# Editing a nanobody against a Nitrososphaerota response regulator

The target is a Nitrososphaerota response regulator with CheY-like receiver, AAA-type ATPase and DNA-binding domains; this sequence may cover just one domain.

Target: MVVDDEPDVVFTIKKVLESDGFEVDAFYDSDLALKRFKGGLYDLLILDVRMPVMNGFELYAKLQDIDDKIKVIFMSALSDLEEYEMAGKEEDPRRRKRHFIQKPVGNKDLIERVNTLLSF

Starting nanobody (numbered sequentially, as is the target): QVQLVESGGGLVQAGDSLRLSCAASGRTDDIDALGWFRQAPGKERERVASIYIEYGLEDYADSVKGRFTISRDNAKRTLYLQMNTLKPEDTAVYYCAALDSRFRIYWGQGTQVTVSS

All structures and binding outcomes here are computed, not measured.

## Step 1: Tyr52Trp and Phe103Asp

How do Tyr52Trp and Phe103Asp affect binding relative to the parent sequence, here the starting nanobody?

Prediction: Binding is likely greatly impaired. Binder Tyr52 in CDR2 lies against target Lys71, Leu117 and Phe120, while Phe103 in CDR3 meets target Ile73, His99, Ile101 and Arg113. The variant has no reliable modelled pose. A charge among those isoleucines is plausibly costly, though this pair cannot separate the edits. Both are dropped.

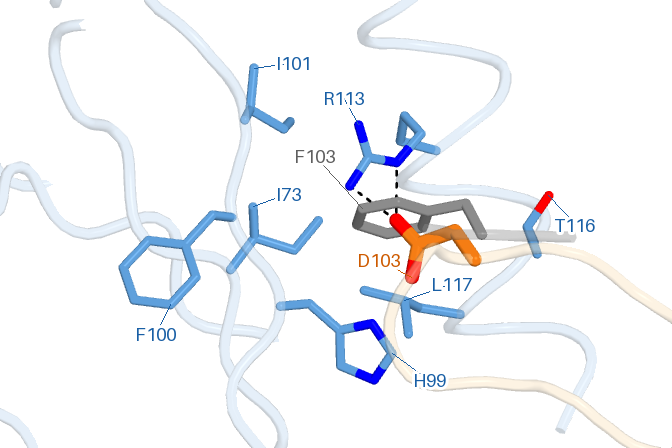
Phe103Asp near target Ile73, His99, Ile101 and Arg113, with the old side chain gray, the new one orange and target residues blue. In every panel, a dashed line is a polar contact in that particular model; the description keeps to bonds found in a majority of the models.

## Step 2: Glu54Trp and Leu57Trp

If we swap in Glu54Trp and Leu57Trp, does the binder hold on any differently?

Prediction: Not really; the expected hold is about the same. In CDR2, Trp54 touches target Lys97 as glutamate did. Trp57 keeps the contact with target Lys69 and adds a backbone hydrogen bond to Asp68. Binder Tyr52 gains a hydrogen bond to target Lys71 but stops packing against Leu117. The extra bulk brings no evident benefit, and the parent sequence stays.

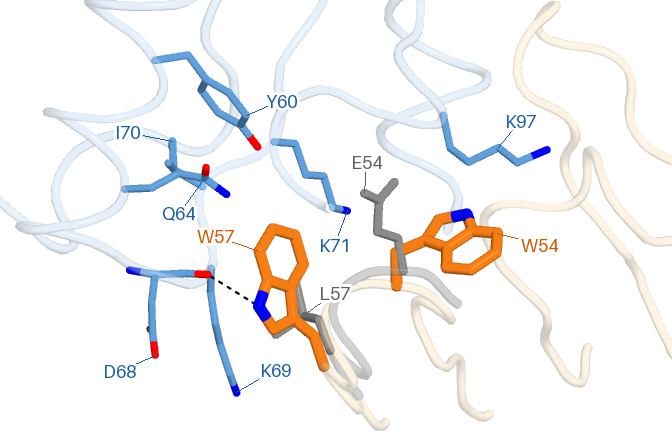
Glu54Trp and Leu57Trp with target Asp68, Lys69 and Lys97.

## Step 3: Leu99Gly

Is it true that Leu99Gly would leave binding unaffected?

Prediction: No, binding is expected to drop sharply. Binder Leu99 in CDR3 rests against target Phe120, and with glycine no dependable pose emerges. Removing the side chain probably strips away hydrophobic contact and may loosen the loop. Leucine stays.

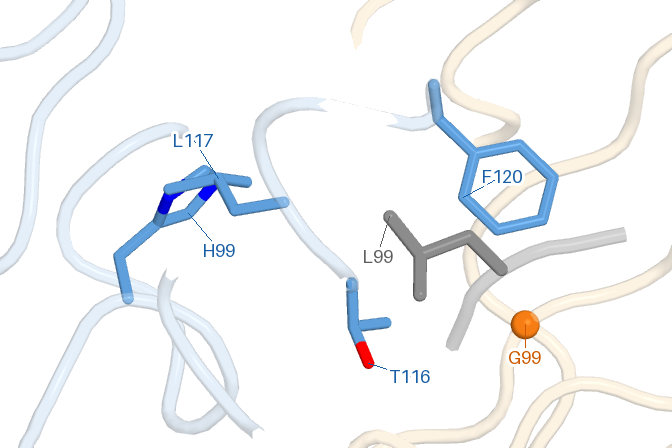
Leu99Gly with target His99, Thr116, Leu117 and Phe120.

## Step 4: Asp32Asn and Leu57Ala

Do Asp32Asn and Leu57Ala weaken binding?

Prediction: No, they strengthen it in the model. In CDR1, Asn32 keeps aspartate's contacts with target Lys97 and His99 and adds a hydrogen bond to the Lys97 backbone. An amide can donate a hydrogen bond, which a carboxylate cannot. Ala57 still reaches target Lys69. Elsewhere, binder Ser101 meets target Lys97, and the binder's Asp29 backbone bonds to target Arg96. Both edits enter the parent sequence, with their separate contributions unresolved here.

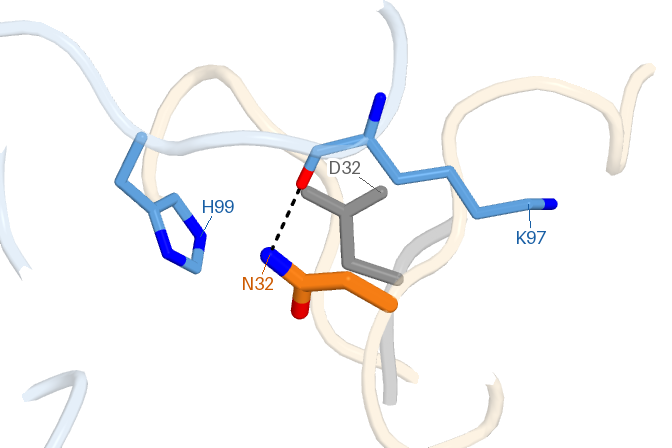
Asp32Asn with target Lys97 and His99.

## Step 5: Ile53Ala

Is Ile53Ala something I'd regret ordering, binding-wise?

Prediction: No, computed binding improves. Neither side chain at this CDR2 position makes lasting contact with the target. Neighboring Tyr52 gains a hydrogen bond to the target's Val72 backbone, while the bond from binder Asp29 to target Arg96 disappears. The effect seems indirect, perhaps because a smaller residue lets CDR2 settle differently. Ala53 is carried forward.

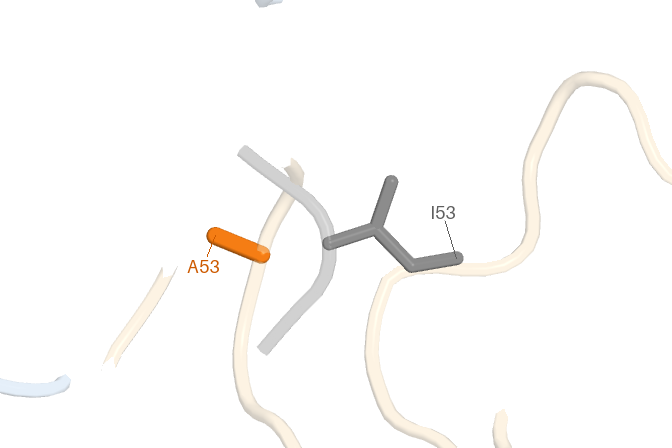
Ile53Ala, with no target residue close enough to be drawn.

## Step 6: Asp29Tyr and Ile31Tyr

Could Asp29Tyr and Ile31Tyr cost the binder some of its grip?

Prediction: Yes, the modelled grip loosens. Both original CDR1 residues only graze target Lys97, and neither tyrosine finds a stable partner. Binder Asn32 loses its hydrogen bond to target His99, and Ser101 leaves target Lys97. The rings may disturb the loop without offering anything in return. Neither is kept.

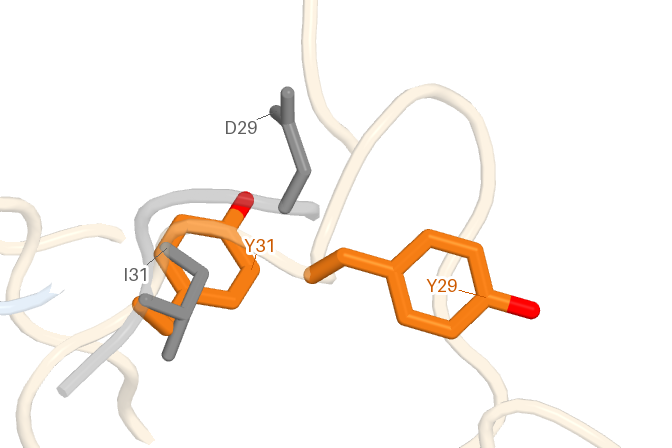
Asp29Tyr and Ile31Tyr, with no target residue near enough to be drawn.

## Step 7: Asn32His and Phe103Trp

How do Asn32His and Phe103Trp compare with the parent sequence?

Prediction: Binding is likely impaired. Binder His32 retains the bond to the target's Lys97 backbone and reaches Arg98, but loses the hydrogen bond to His99. Trp103 keeps phenylalanine's contacts, extends to target Thr116 and Leu117, and bonds to the Phe100 backbone. Broader contact need not mean a better fit, and the cause of the decline is unclear. Both edits are dropped.

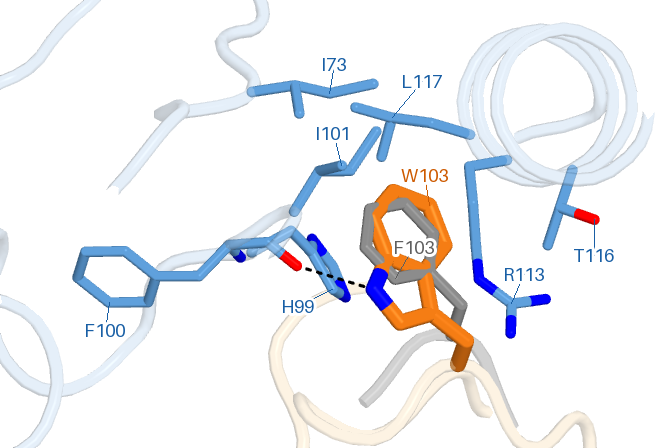
Phe103Trp with target Ile73, His99, Phe100, Arg113, Thr116 and Leu117.

## Step 8: Asn32Asp

If we swap in Asn32Asp, does the binder hold on any differently?

Prediction: Yes, it is expected to lose some hold. Aspartate still lies against target Lys97 and His99, but its hydrogen bonds to them are gone. This single reversal supports a role for Asn32 in step 4. The site apparently prefers a compact hydrogen-bond donor to a negative charge, even beside a lysine. Asn32 stays.

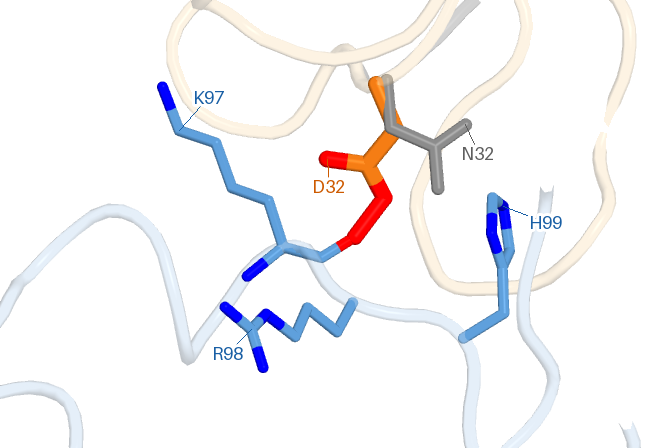
Asn32Asp with target Lys97, Arg98 and His99.

## Step 9: Ser50Thr and Ser101Phe

Is it true that Ser50Thr and Ser101Phe would leave binding unaffected?

Prediction: No, computed binding drops. Thr50 in CDR2 preserves serine's bond to the target's Phe120 backbone and adds packing there. Phe101 in CDR3 spreads from target Lys97 to Arg98 and His99. Binder Asp30 gains a salt bridge to target Lys97, but Asn32 loses that residue, and Tyr52 loses its bond to target Val72. The new ring may crowd Asn32, though neither edit is isolated. The parent sequence stays.

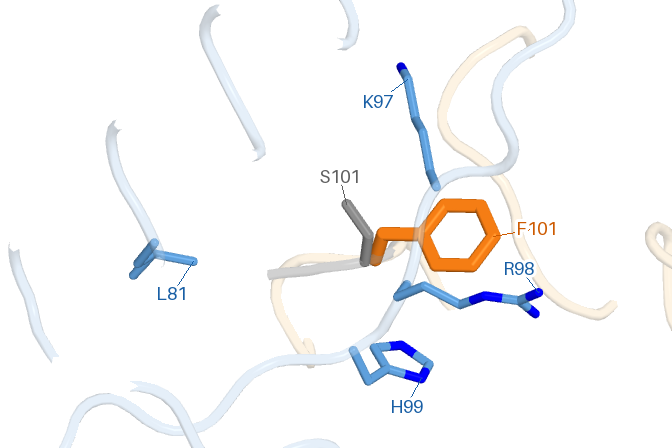
Ser101Phe with target Leu81, Lys97, Arg98 and His99.

## Step 10: Tyr52Trp

Does Tyr52Trp weaken binding?

Prediction: No, modelled binding looks about the same. Tryptophan keeps target Lys71, adds His99, Leu117 and Phe120, and trades the backbone hydrogen bond at Val72 for one at Phe120. Meanwhile, binder Asn32 loses its bond to target His99, and Leu99 leaves target Leu117. This tolerance points to Phe103Asp as the likelier problem in step 1, although the parent sequence has since changed. Tyr52 stays.

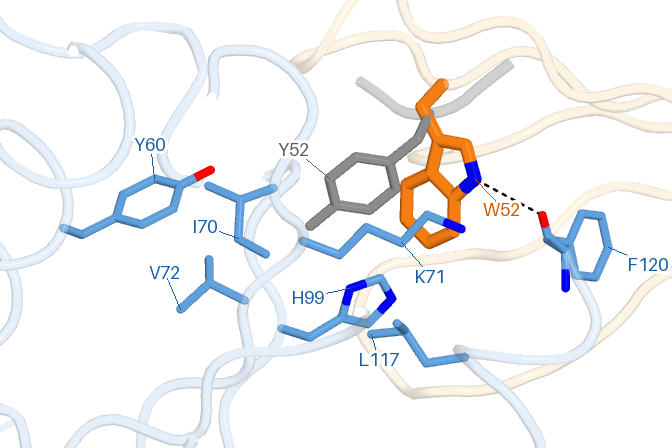
Tyr52Trp with target Lys71, Val72, His99, Leu117 and Phe120.

## Step 11: Asp29Leu and Leu99Val

Are Asp29Leu and Leu99Val edits I'd regret ordering?

Prediction: Probably; expected binding gets much worse. Leu29 gives up aspartate's faint contact with target Lys97. Val99 keeps target Phe120 and picks up Thr116, but loses His99 and Leu117. Binder Asn32 also loses contacts. Valine may be too short to fill leucine's space, which would agree with the glycine result, but Asp29Leu may contribute. Neither is kept.

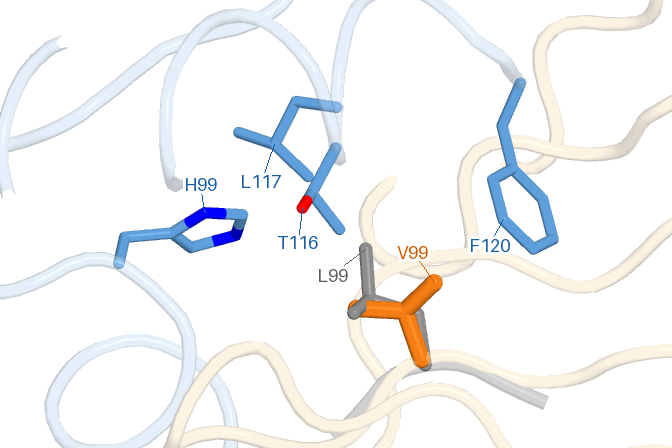
Leu99Val with target His99, Thr116, Leu117 and Phe120.

## Step 12: Tyr52Met

Could Tyr52Met cost the binder some of its grip?

Prediction: No, the computed grip stays much as before. Methionine lies against target Lys71 without tyrosine's bond to Val72. The binder's Asp29 backbone regains target Arg96, while Asn32 loses some contact with target Lys97 and His99. Neither the ring nor its hydrogen bond seems essential at position 52. Without a gain, tyrosine stays.

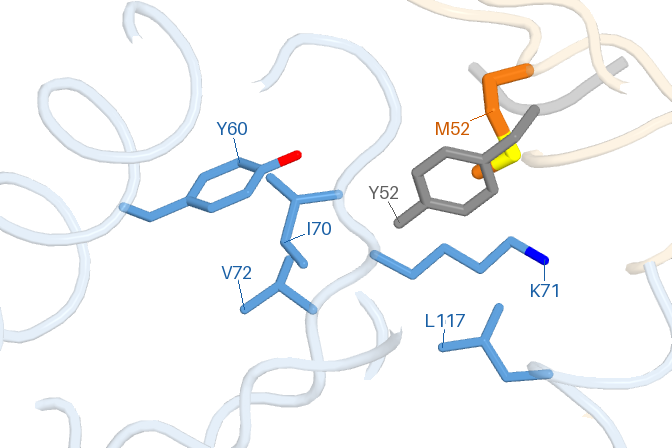
Tyr52Met with target Lys71, Val72 and Leu117.

## Step 13: Ala33Ile and Ile105Val

What is the expected outcome of Ala33Ile and Ile105Val?

Prediction: Binding is likely impaired relative to the parent sequence. Position 33 in CDR1 and position 105 in CDR3 both still touch target Phe120, but the shorter Val105 no longer reaches target Thr116. Binder Asn32 and Tyr52 lose their bonds to target His99 and Val72, respectively. Crowding at 33, lost reach at 105, or both could be responsible. The edits are dropped.

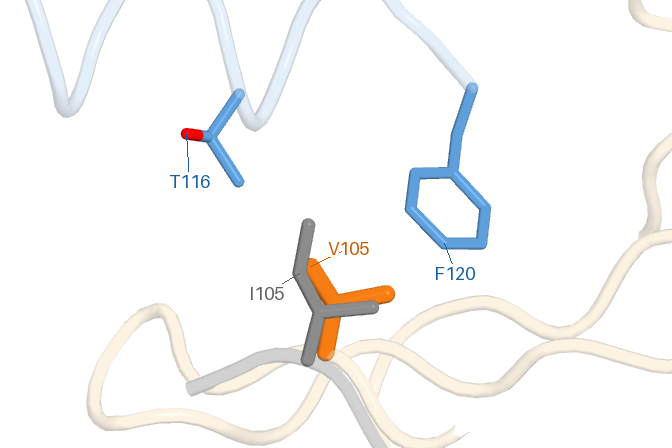
Ile105Val with target Thr116 and Phe120.

## Step 14: Leu34Tyr and Tyr52Glu

If we swap in Leu34Tyr and Tyr52Glu, does the binder hold on any differently?

Prediction: Yes, its modelled hold weakens. Position 34 in CDR1 only brushes target Phe120 either way. Glu52 loses target Lys71 and Val72, forming no salt bridge to the lysine, and binder Ala57 leaves target Lys69. Since tryptophan and methionine are tolerated, position 52 may need nonpolar bulk, though Leu34Tyr could share the blame. The parent sequence stays.

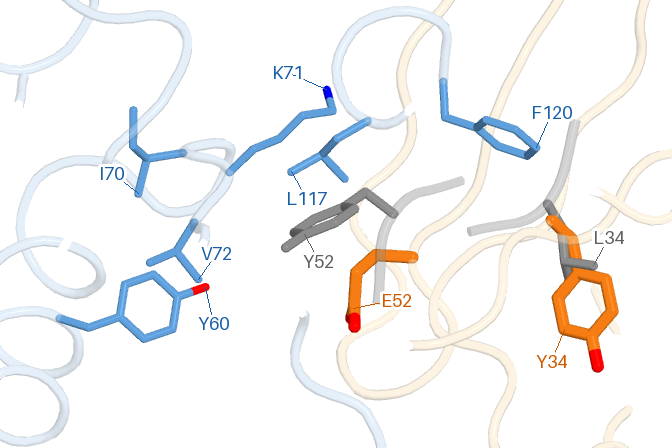
Tyr52Glu and Leu34Tyr with target Lys71, Val72, Leu117 and Phe120.

## Step 15: Ala57Ser

Is it true that Ala57Ser would leave binding unaffected?

Prediction: Yes, computed binding is essentially unaffected. Serine keeps the contact with target Lys69 and adds a hydrogen bond to the Asp68 backbone. That bond may merely replace one to water; the similar bond from Trp57 also came without a gain. Alanine stays.

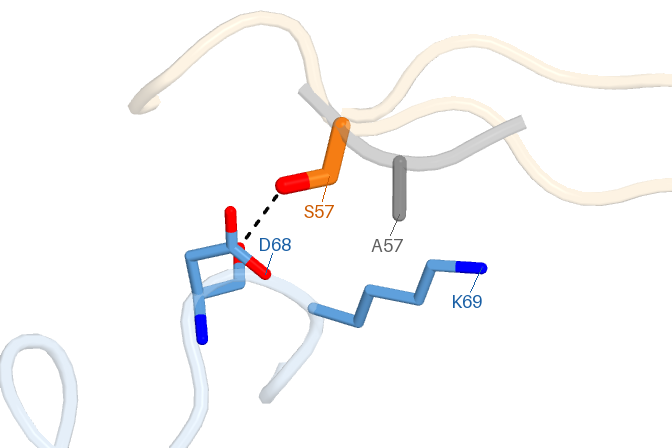
Ala57Ser with target Asp68 and Lys69.

## Step 16: Leu99Phe

Does Leu99Phe weaken binding?

Prediction: Yes, greatly, according to the model. Binder Leu99 sits against target His99, Leu117 and Phe120, whereas the phenylalanine variant yields no trustworthy pose. With smaller replacements also faring badly, the site seems to select for shape as well as hydrophobicity. Leucine stays.

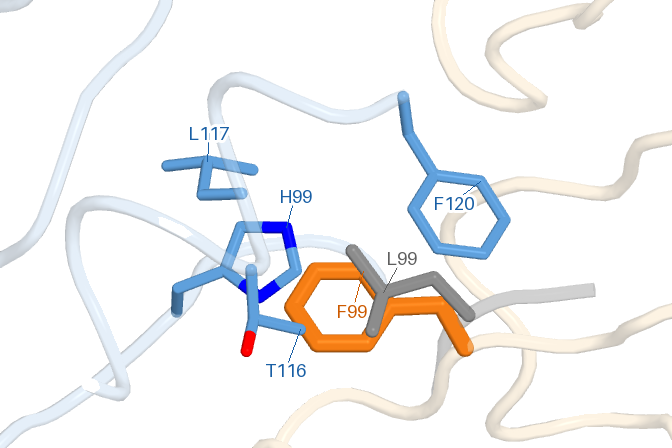
Leu99Phe with target His99, Thr116, Leu117 and Phe120.

## Step 17: Tyr55Asn and Ser101Ala

Would I regret ordering Tyr55Asn and Ser101Ala?

Prediction: No, expected binding improves. Tyr55 in CDR2 has no consistent partner in the parent sequence. Asn55 nestles against target Asp68 and Lys69 and hydrogen-bonds to the backbones of Asp68 and Ile70, a natural role for a small amide. Ala101 touches target Lys97 as serine did. Binder Glu54 gains target Arg94, while Asn32 loses its bond to target His99. The new contacts suggest a role for Asn55, but neither edit is tested alone. Both join the parent sequence.

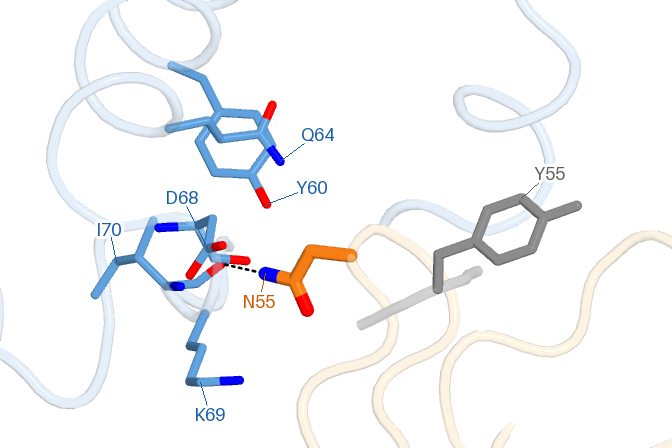
Tyr55Asn with target Asp68, Lys69 and Ile70, the old binder laid onto the new pose.

## Step 18: Ala33Asn

Could Ala33Asn cost the binder some of its grip?

Prediction: Yes, the computed grip loosens. Asparagine still touches target Phe120, but binder Tyr52 loses target Leu117. A larger, polar group probably fits poorly beside the ring. Step 13 also enlarged this position and fared worse, so size may matter. Alanine stays.

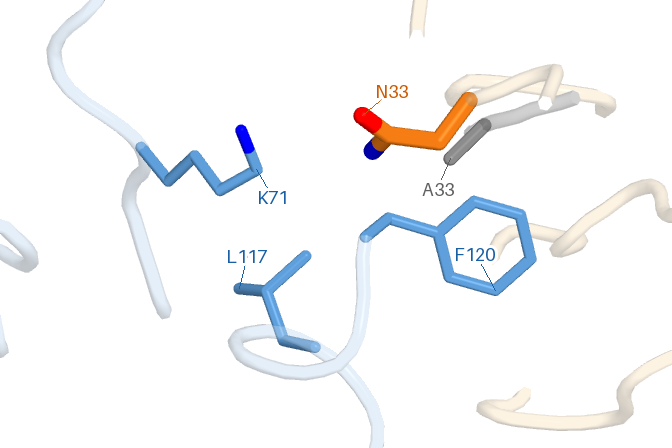
Ala33Asn with target Lys71, Leu117 and Phe120.

## Step 19: Leu99Phe and Arg102Lys

How do Leu99Phe and Arg102Lys compare with the parent sequence?

Prediction: Binding is likely impaired. This time Phe99 has a modelled pose, keeping leucine's contacts and adding target Thr116, which binder Ile105 loses. In CDR3, Lys102 forms a salt bridge to target Glu85, whereas arginine only skimmed target His99. The ring may displace Ile105. The decline is milder than in step 16, but the parent sequence differs too, so Lys102 cannot be credited. Both edits are dropped.

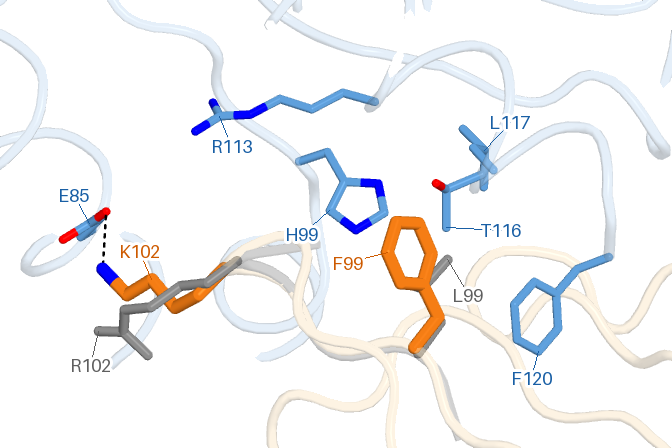
Leu99Phe and Arg102Lys with target Glu85, His99, Thr116, Leu117 and Phe120.

## The resulting design

The best design comes from step 17 and carries Asp32Asn, Ile53Ala, Tyr55Asn, Leu57Ala and Ser101Ala. It is predicted to bind far better than the start, with a confidently modelled interface.

Final nanobody: QVQLVESGGGLVQAGDSLRLSCAASGRTDDINALGWFRQAPGKERERVASIYAENGAEDYADSVKGRFTISRDNAKRTLYLQMNTLKPEDTAVYYCAALDARFRIYWGQGTQVTVSS

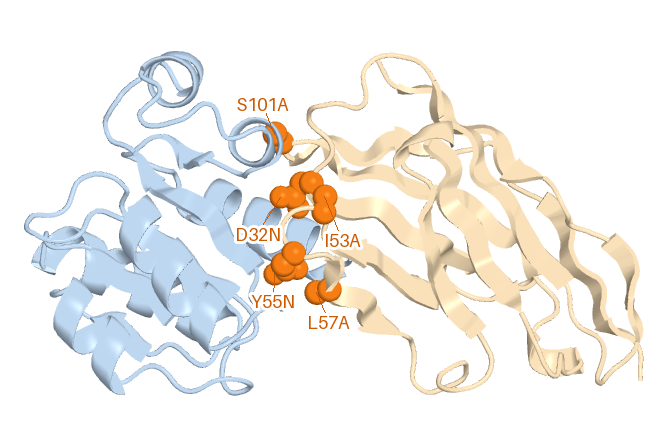
The whole final complex, with the target pale blue, the binder pale orange and side chains that differ from the start as orange spheres.

## What this target wants from a binder

The predictions favor a close-fitting hydrophobic cradle for target Phe120, formed by binder Ala33, Phe37, Ala97, Leu99 and Ile105, with Arg47 and Ser50 bonding to the Phe120 backbone. Leucine at binder position 99 looks especially important, since every variant replacing it fares worse. Position 33 appears best kept small. Binder Phe103 covers the adjoining patch of target Ile73, His99, Ile101 and Arg113, and position 52 accepts tyrosine, tryptophan or methionine against target Lys71.

Around that core, the predictions favor small amides that reach the target's backbone: binder Asn32 at target Lys97 and, less certainly, Asn55 at target Asp68 and Ile70. Alanine suits binder position 53, apparently indirectly, while 57 is permissive. In the final model, binder Asp29 forms a salt bridge with target Arg96, and Glu54 pairs with target Arg94 and Arg98, though their value is not isolated.

The predictions argue against a negative charge at binder position 32, resizing Leu99 or enlarging Ala33. On the weaker evidence of paired edits, they also discourage acidic residues at 52 and 103 and large rings at 29, 31 and 101. Added bulk or an extra hydrogen bond is no guarantee of better predicted binding.